# A nanobody against a DUF2622 protein

The target was the DUF2622 domain-containing protein of Photorhabdus luminescens.

Target sequence: MNNFLVRVELYGAEYDDYERFHEIMLELKLYRHISQQGKTLKLPDGTYFGAFNATAHDVLVAVRKAAKNFSPDNEASIFVCNFTDYDHLLYQA

Starting nanobody, numbered sequentially along the chain: EVQLVESGGGLVQAGGSLRLSCVASGINANLDIAAWYRQPPGNERDWVATIAGNLKNYADSVKGRFTVSRDNAKNTLYLQMNSLEPEDTATYYCWDNDRRIWGQGTLVTVSS

The predicted pose of the binder on its target:
Amino acid sequence: MNNFLVRVELYGAEYDDYERFHEIMLELKLYRHISQQGKTLKLPDGTYFGAFNATAHDVLVAVRKAAKNFSPDNEASIFVCNFTDYDHLLYQA
Amino acid sequence: EVQLVESGGGLVQAGGSLRLSCVASGINANLDIAAWYRQPPGNERDWVATIAGNLKNYADSVKGRFTVSRDNAKNTLYLQMNSLEPEDTATYYCWDNDRRIWGQGTLVTVSS
């Protein structure tokens, strides 16, 4: 089981596009928040967390599929990182 | 006009196995992000599994017993169900995430 941070930028997308994109990401179990000590902490915009028995490439392919309908005229930037250590300054959602 | 048609449901004894299929038919029918849901009798529709490329996710209740897979050449989604329990009795539905459409469902009944 690997932990992944995913950063996505949908160039040229509007607010409604991002809201729909977030829903698709949630269906993939990629969340805009993390839980710590019973608190739900919001990740920065365009940032997602998920845990999978998968490679970073597998996650990238899935996220690219999620993004395809929201970048017909624009490029999407997607960065996927498998991590074991992290720190943060995040606020409760 | 893409349609999803599930098949492979039926009556099976507890401990048995079934393999469900979901065929996406129509012009340009492709399944990029797809899922299985199930609706037990008298209950709401519950998520079972999702597949996107090689990324697969399962509900805790089926993890280790069910396997989702896909044949891209046939636009077909599969659900292999092993070690079936009476609590798995439900109508199973295929979900196409891109088109936000459901199939008609296939009934699975697991008897004790």

Every structure here was computed, and every statement about binding was inferred from those models without any measurement.

## CDR1 and CDR3 against the helices

The first design, I33H, was predicted to impair binding severely. In the starting nanobody, Ile33 of CDR1 rested against the target's helical residues Leu28, Lys65 and Ala66. With histidine there, the complex could not be modelled reliably. A polar ring probably suited this largely nonpolar site poorly, and Ile33 stayed.

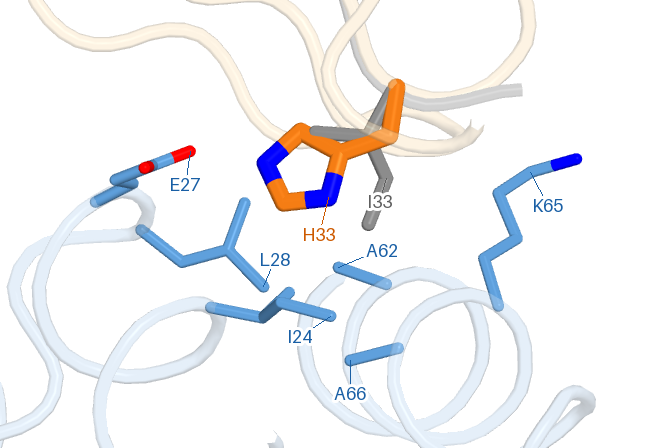
I33H laid onto the earlier pose near Leu28, Lys65 and Ala66, with the old side chain gray, the new one orange and target residues blue. Here and below, any dashes link polar atoms that lie close in one sampled model; the description keeps to bonds found in a majority of the models.

D98L, in CDR3, gave a predicted gain. Asp98 had formed a salt bridge with the target's Lys68. Leucine instead lay against the target's Ile24 and made a backbone hydrogen bond to its Arg20, while the binder's Trp95 gained a hydrogen bond to Glu27. The benefit may have come from how the loop settled as much as from leucine itself. This became the best design so far.

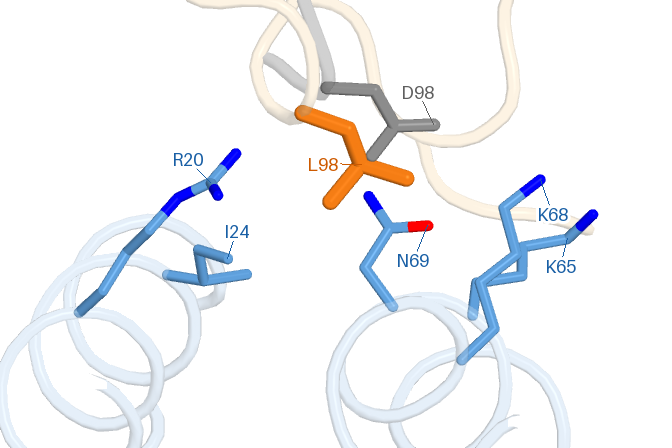
D98L with the target's Arg20, Ile24 and Lys68.

N28G/N97I was also expected to help, and both replacements were carried forward. The binder's position 28, in CDR1, had no lasting target contact either way. In CDR3, Asn97 had touched the target's Ile24 and hydrogen-bonded to Glu27; isoleucine lay against both and added a backbone hydrogen bond to Arg20. That made position 97 the likelier source of the gain, although neither replacement was tested alone.

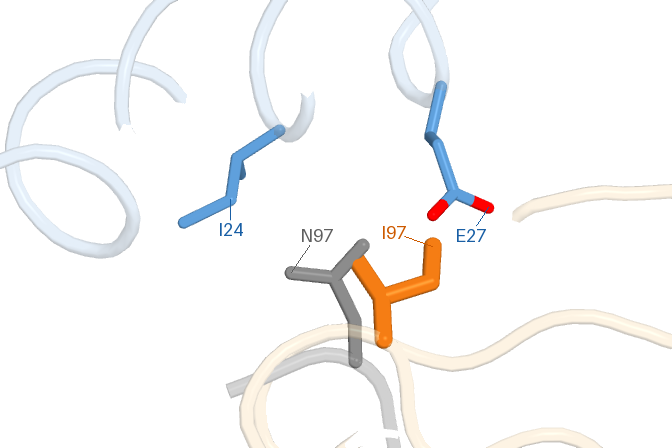
N97I with the target's Ile24 and Glu27.

## CDR2 and the Phe52 patch

With L55I, predicted binding was reduced. Leu55 of CDR2 had sat against the target's Phe52, on a strand, and Ala62, on a helix. Isoleucine kept these neighbours and also reached Asp58 and Val59. However, the binder's Ala52 left Ala62, and its Arg100 switched its salt bridge from Glu23 to Glu27. Branching nearer the backbone may have shifted the fit, so that touching more residues brought no advantage. Leucine was retained.

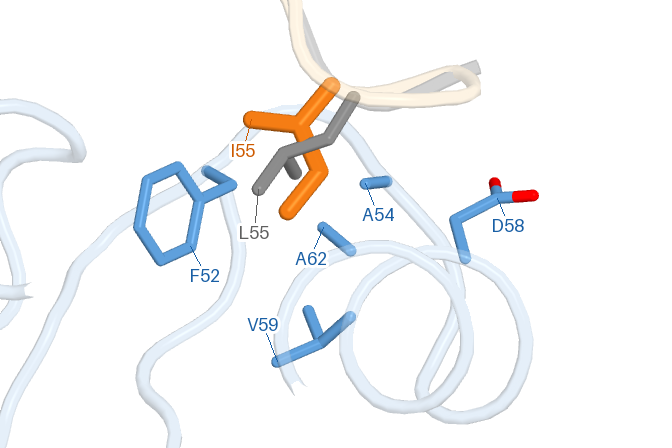
L55I with the target's Phe52, Asp58, Val59 and Ala62.

N57T/I97V was predicted to improve binding and became the best design so far. Thr57 in CDR2 met the target's Lys29 and Phe52, as asparagine had. Val97 preserved isoleucine's contacts with Ile24 and Glu27 and its backbone bond to Arg20. The new feature was a hydrogen bond from the binder's framework residue Tyr37 to Glu27. Slightly smaller side chains may have allowed a closer approach, but their contributions could not be separated.

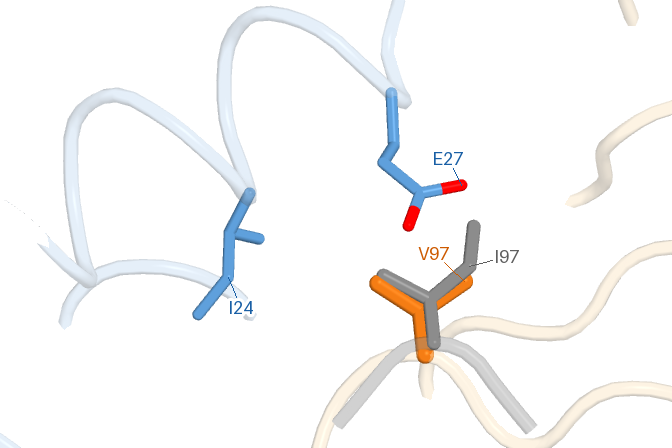
I97V with the target's Ile24 and Glu27.

## Side chains across the three loops

I33N/R99K brought a large predicted loss and was set aside. Asn33 still touched the target's Leu28 but no longer Lys65 or Ala66, and the binder's Val97 lost its hold on Arg20 and Ile24. New contacts by the binder's Leu55 and Leu98 did not compensate. Position 99 in CDR3 made no lasting contact as arginine or lysine, so suspicion fell mainly on the polar amide at 33.

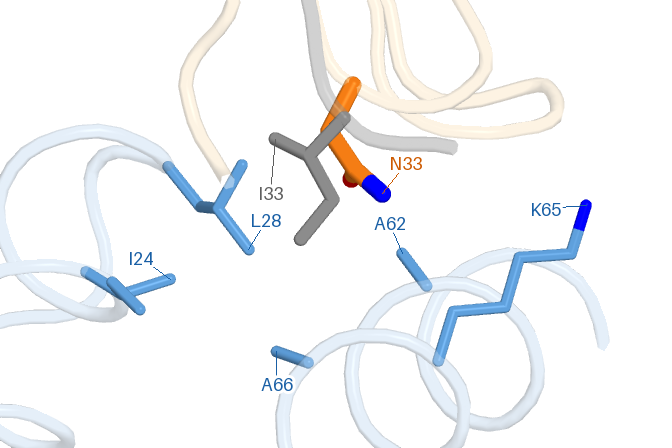
I33N with the target's Leu28, Lys65 and Ala66.

L55Q/L98P was expected to hurt badly, and it too was dropped. No dependable complex emerged, so there were no new contacts to compare. Glutamine would bring a polar group to the target's Phe52 and Ala62, while proline would constrain the CDR3 backbone where it bonded to Arg20. Either could have been responsible.

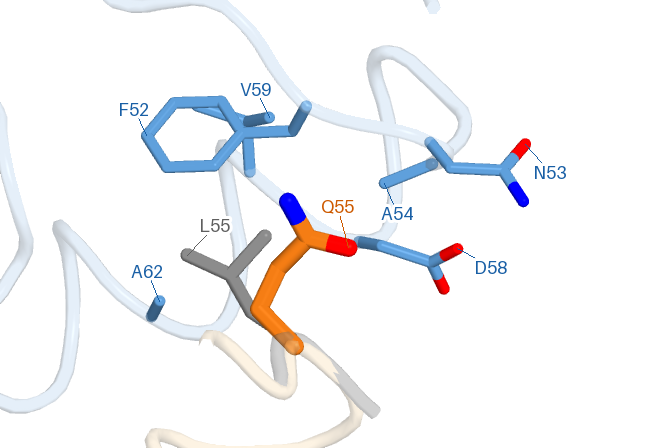
L55Q laid onto the earlier pose near the target's Phe52 and Ala62.

For I33F/L98E, predicted binding was sharply reduced. Phe33 kept isoleucine's partners and extended to the target's Ile24. Glu98 gave up Arg20 and Ile24 for a salt bridge with Lys68 and a hydrogen bond to Asn69. The binder's Thr50 gained a bond to the backbone of Glu27, but its Val97 and Arg100 both lost Arg20. The pair apparently displaced CDR3 from that residue and was not kept.

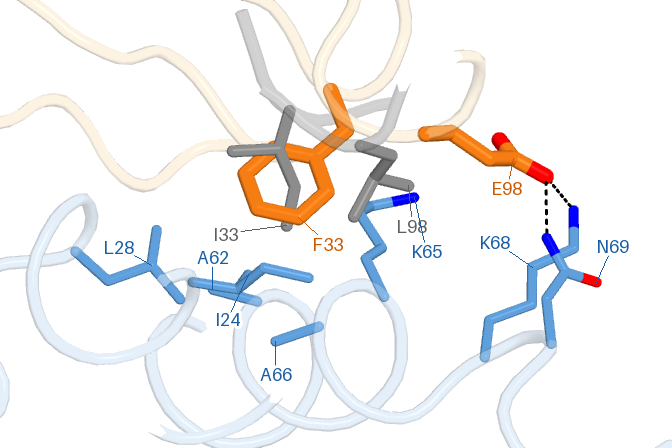
I33F and L98E with the target's Ile24, Leu28, Lys65, Ala66, Lys68 and Asn69.

N54H left predicted binding essentially unchanged. Asparagine and histidine at this CDR2 position both leaned on the target's Asp58, suggesting a contact with some latitude in size. The best design so far kept Asn54.

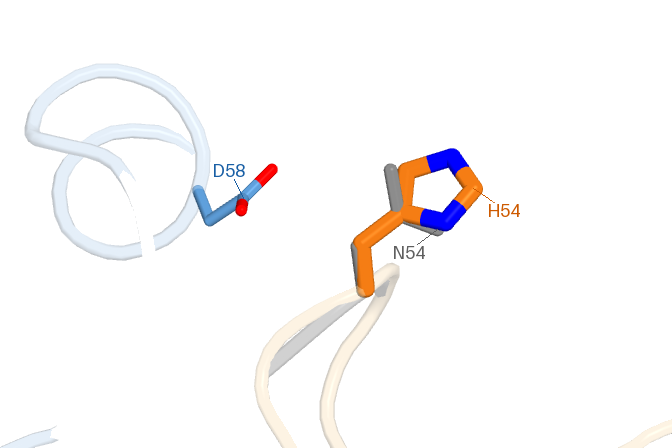
N54H with the target's Asp58.

L98M likewise made little predicted difference. Methionine, another flexible nonpolar side chain, reproduced leucine's contact with the target's Ile24 and the backbone hydrogen bond to Arg20. Leu98 remained.

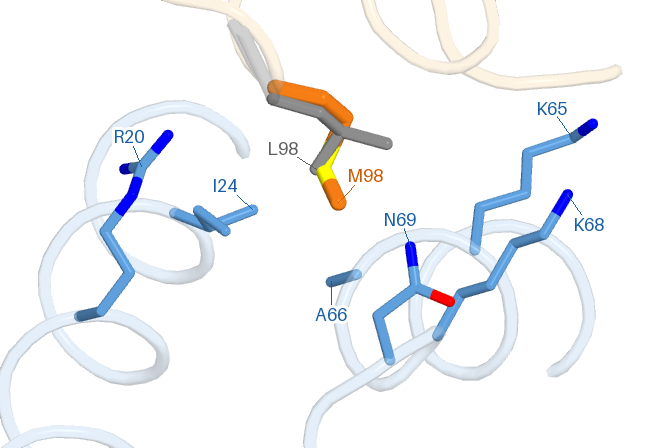
L98M with the target's Arg20 and Ile24.

## The Leu28 patch and the Arg20–Glu23 edge

I33F/R100K was predicted to impair binding greatly and was discarded. Phe33 again spread onto the target's Ile24. In CDR3, Arg100 had formed a salt bridge with Glu23 while lying against Arg20, despite their like charges; lysine kept only the salt bridge. The binder's Val97 lost its bond to Arg20, and its Asn54 and Thr57 left Asp58 and Lys29. A bulky ring might have disturbed the whole fit, although the lysine could also have contributed.

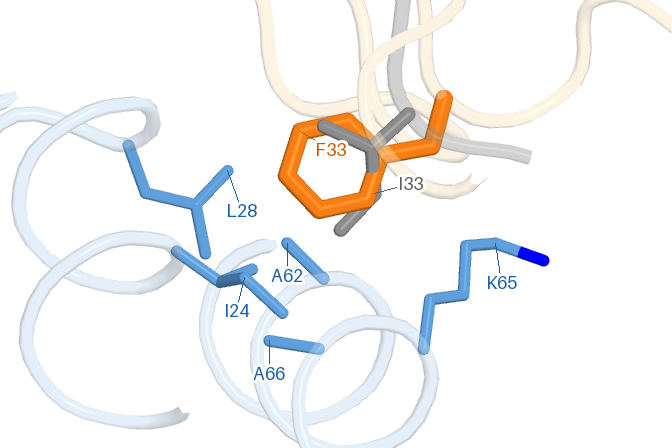
I33F with the target's Ile24, Leu28, Lys65 and Ala66.

A large predicted loss also followed I33Y/R100K. Tyr33 retained isoleucine's partners and hydrogen-bonded to the backbone of the target's Ala62, while Lys100 again held only Glu23. The binder's Tyr37 lost Glu27, its Ala52 lost Ala62, and its Val97 lost the bond to Arg20. The added hydrogen bond apparently could not offset these changes, and neither replacement was adopted.

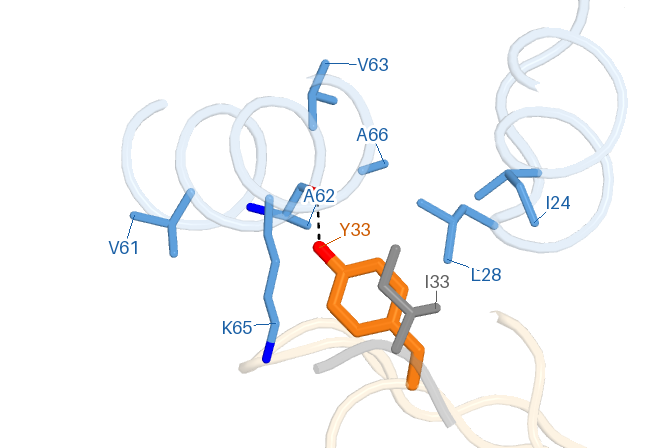
I33Y with the target's Leu28, Ala62, Lys65 and Ala66.

R100W on its own was expected to hurt substantially. Tryptophan touched the target's Glu23 but could not form a salt bridge, and the contact with Arg20 disappeared. The binder's Trp95 also lost its hydrogen bond to Glu27. The result suggested that arginine's charge and reach mattered beside this acidic stretch of helix, and Arg100 stayed.

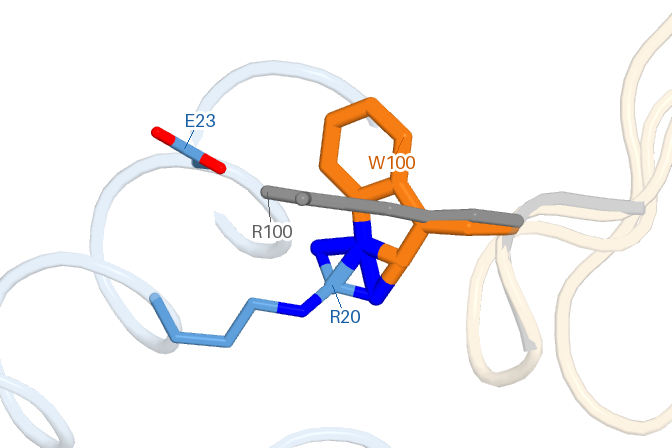
R100W with the target's Arg20 and Glu23.

With G53V/R100H, predicted binding was reduced, and the pair was not kept. Gly53 in CDR2 had only grazed the target's Lys65, whereas valine pressed against Val61 and Lys65. His100 made no lasting contact, forfeiting Arg20 and Glu23. The binder's Leu55 reached Val59, but its Ala52, Asn54 and Trp95 lost their partners. Both crowding in CDR2 and the missing salt bridge were plausible causes.

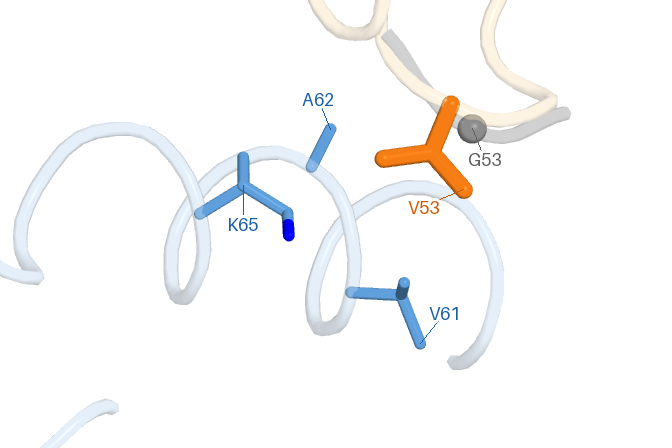
G53V with the target's Val61, Ala62 and Lys65.

## Along the helical face

L98D restored the starting residue and left predicted binding about the same. Aspartate lost the contact with the target's Ile24, and the binder's Ile33 lost Leu28. Unlike in the starting nanobody, however, Asp98 now made the backbone hydrogen bond to Arg20. With the intervening replacements in place, backbone position seemed to matter more here than side-chain identity. Leu98 was retained.

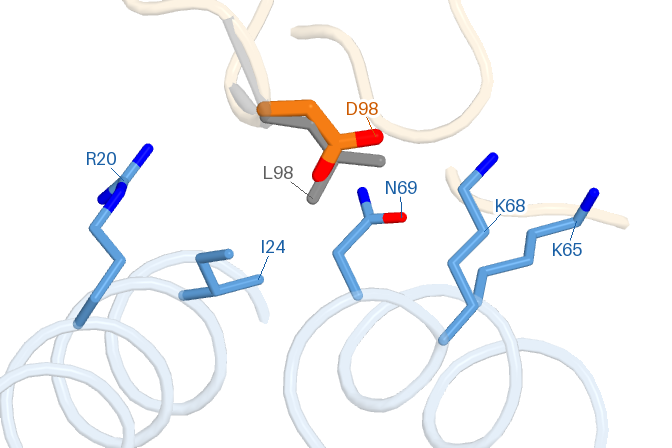
L98D with the target's Arg20, Ile24 and Lys68.

D32G/W95N produced a large predicted loss and was dropped. Asp32 in CDR1 had formed a salt bridge with the target's Lys65, which glycine merely brushed. Trp95 in CDR3 had hydrogen-bonded to Glu27, whereas the shorter asparagine made no lasting contact. Polar links to separate parts of the target vanished together, so the cost of each remained unknown.

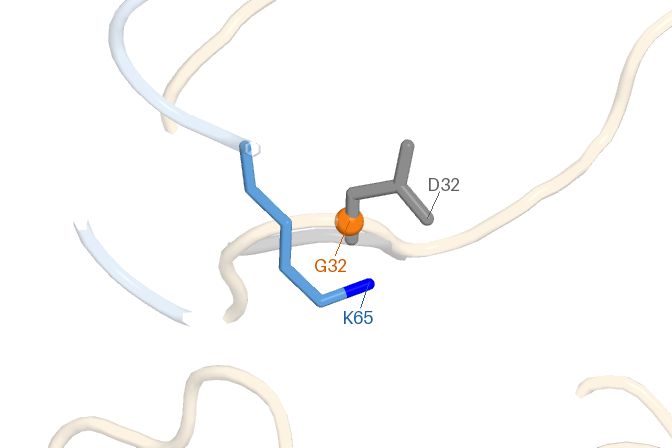
D32G with the target's Lys65.

T50K/V97Y was predicted to impair binding severely, and was not adopted. Thr50 in CDR2 had only skimmed the target's Glu27 and Leu28, while Val97 had fitted against Ile24 and Glu27. The variant yielded no trustworthy arrangement of the two proteins. Both new side chains were much larger, making crowding a reasonable but unconfirmed explanation.

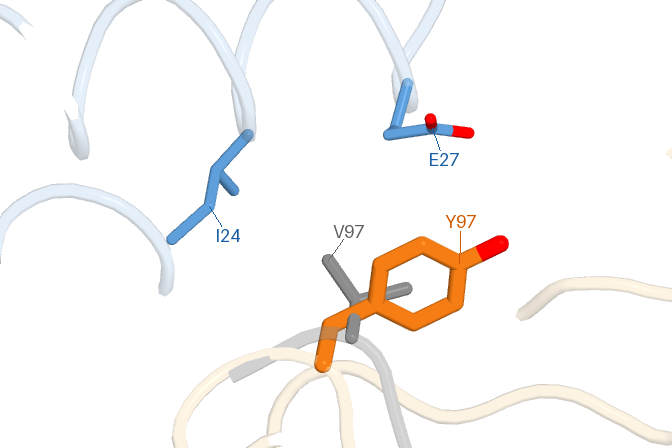
V97Y with the target's Ile24 and Glu27.

I33W was expected to hurt greatly. The contacts of Ile33 with the target's Leu28, Lys65 and Ala66 gave way to a complex that could not be placed with any certainty. Tryptophan is hydrophobic but bulky, which suggested that this site selected for size and shape as well as nonpolar character. Isoleucine stayed.

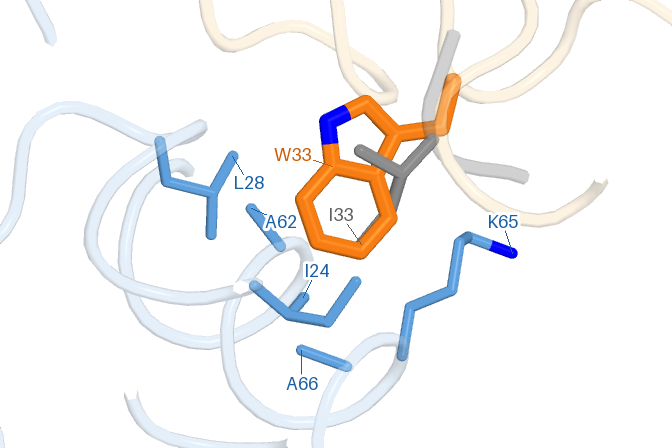
I33W with the target's Leu28, Lys65 and Ala66.

## The whole interface

The best design overall came from the N57T/I97V step and carried N28G/N57T/N97V/D98L relative to the starting nanobody. Its predicted binding was greatly improved, and its interface was modelled with confidence.

Final sequence: EVQLVESGGGLVQAGGSLRLSCVASGIGANLDIAAWYRQPPGNERDWVATIAGNLKTYADSVKGRFTVSRDNAKNTLYLQMNSLEPEDTATYYCWDVLRRIWGQGTLVTVSS

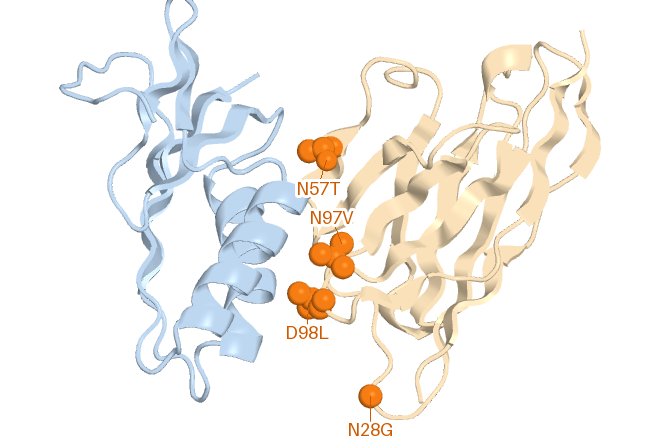
The final complex, with the target pale blue, the binder pale orange and side chains that differ from the start as orange spheres.

The predictions favored compact nonpolar side chains against this target's helices. Binder position 33 was best served by isoleucine against Leu28, Lys65 and Ala66, since every design with a polar or aromatic residue there fared far worse. Binder position 55 preferred leucine against Phe52 and Ala62, even over isoleucine. At 97, valine or isoleucine suited the surface of Ile24 and Glu27, and the favored designs held the backbone of 97 and 98 close enough to bond to Arg20. The side chain at 98 was more forgiving, eventually accepting leucine, methionine or aspartate, and 54 accepted asparagine or histidine.

Around these contacts, the models favored keeping the binder's Arg100 opposite Glu23, Asp32 opposite Lys65, and Tyr37 and Trp95 bonded to Glu27, with Thr57 beside Lys29 and Phe52. Of these, only Arg100 was replaced on its own. The predictions argued against bulky replacements at 33 and 100 and, less certainly, at 50, 53 and 97. They also disfavored adding a local contact at the expense of the fit of CDR2 near Ala62 or of CDR3 near Arg20.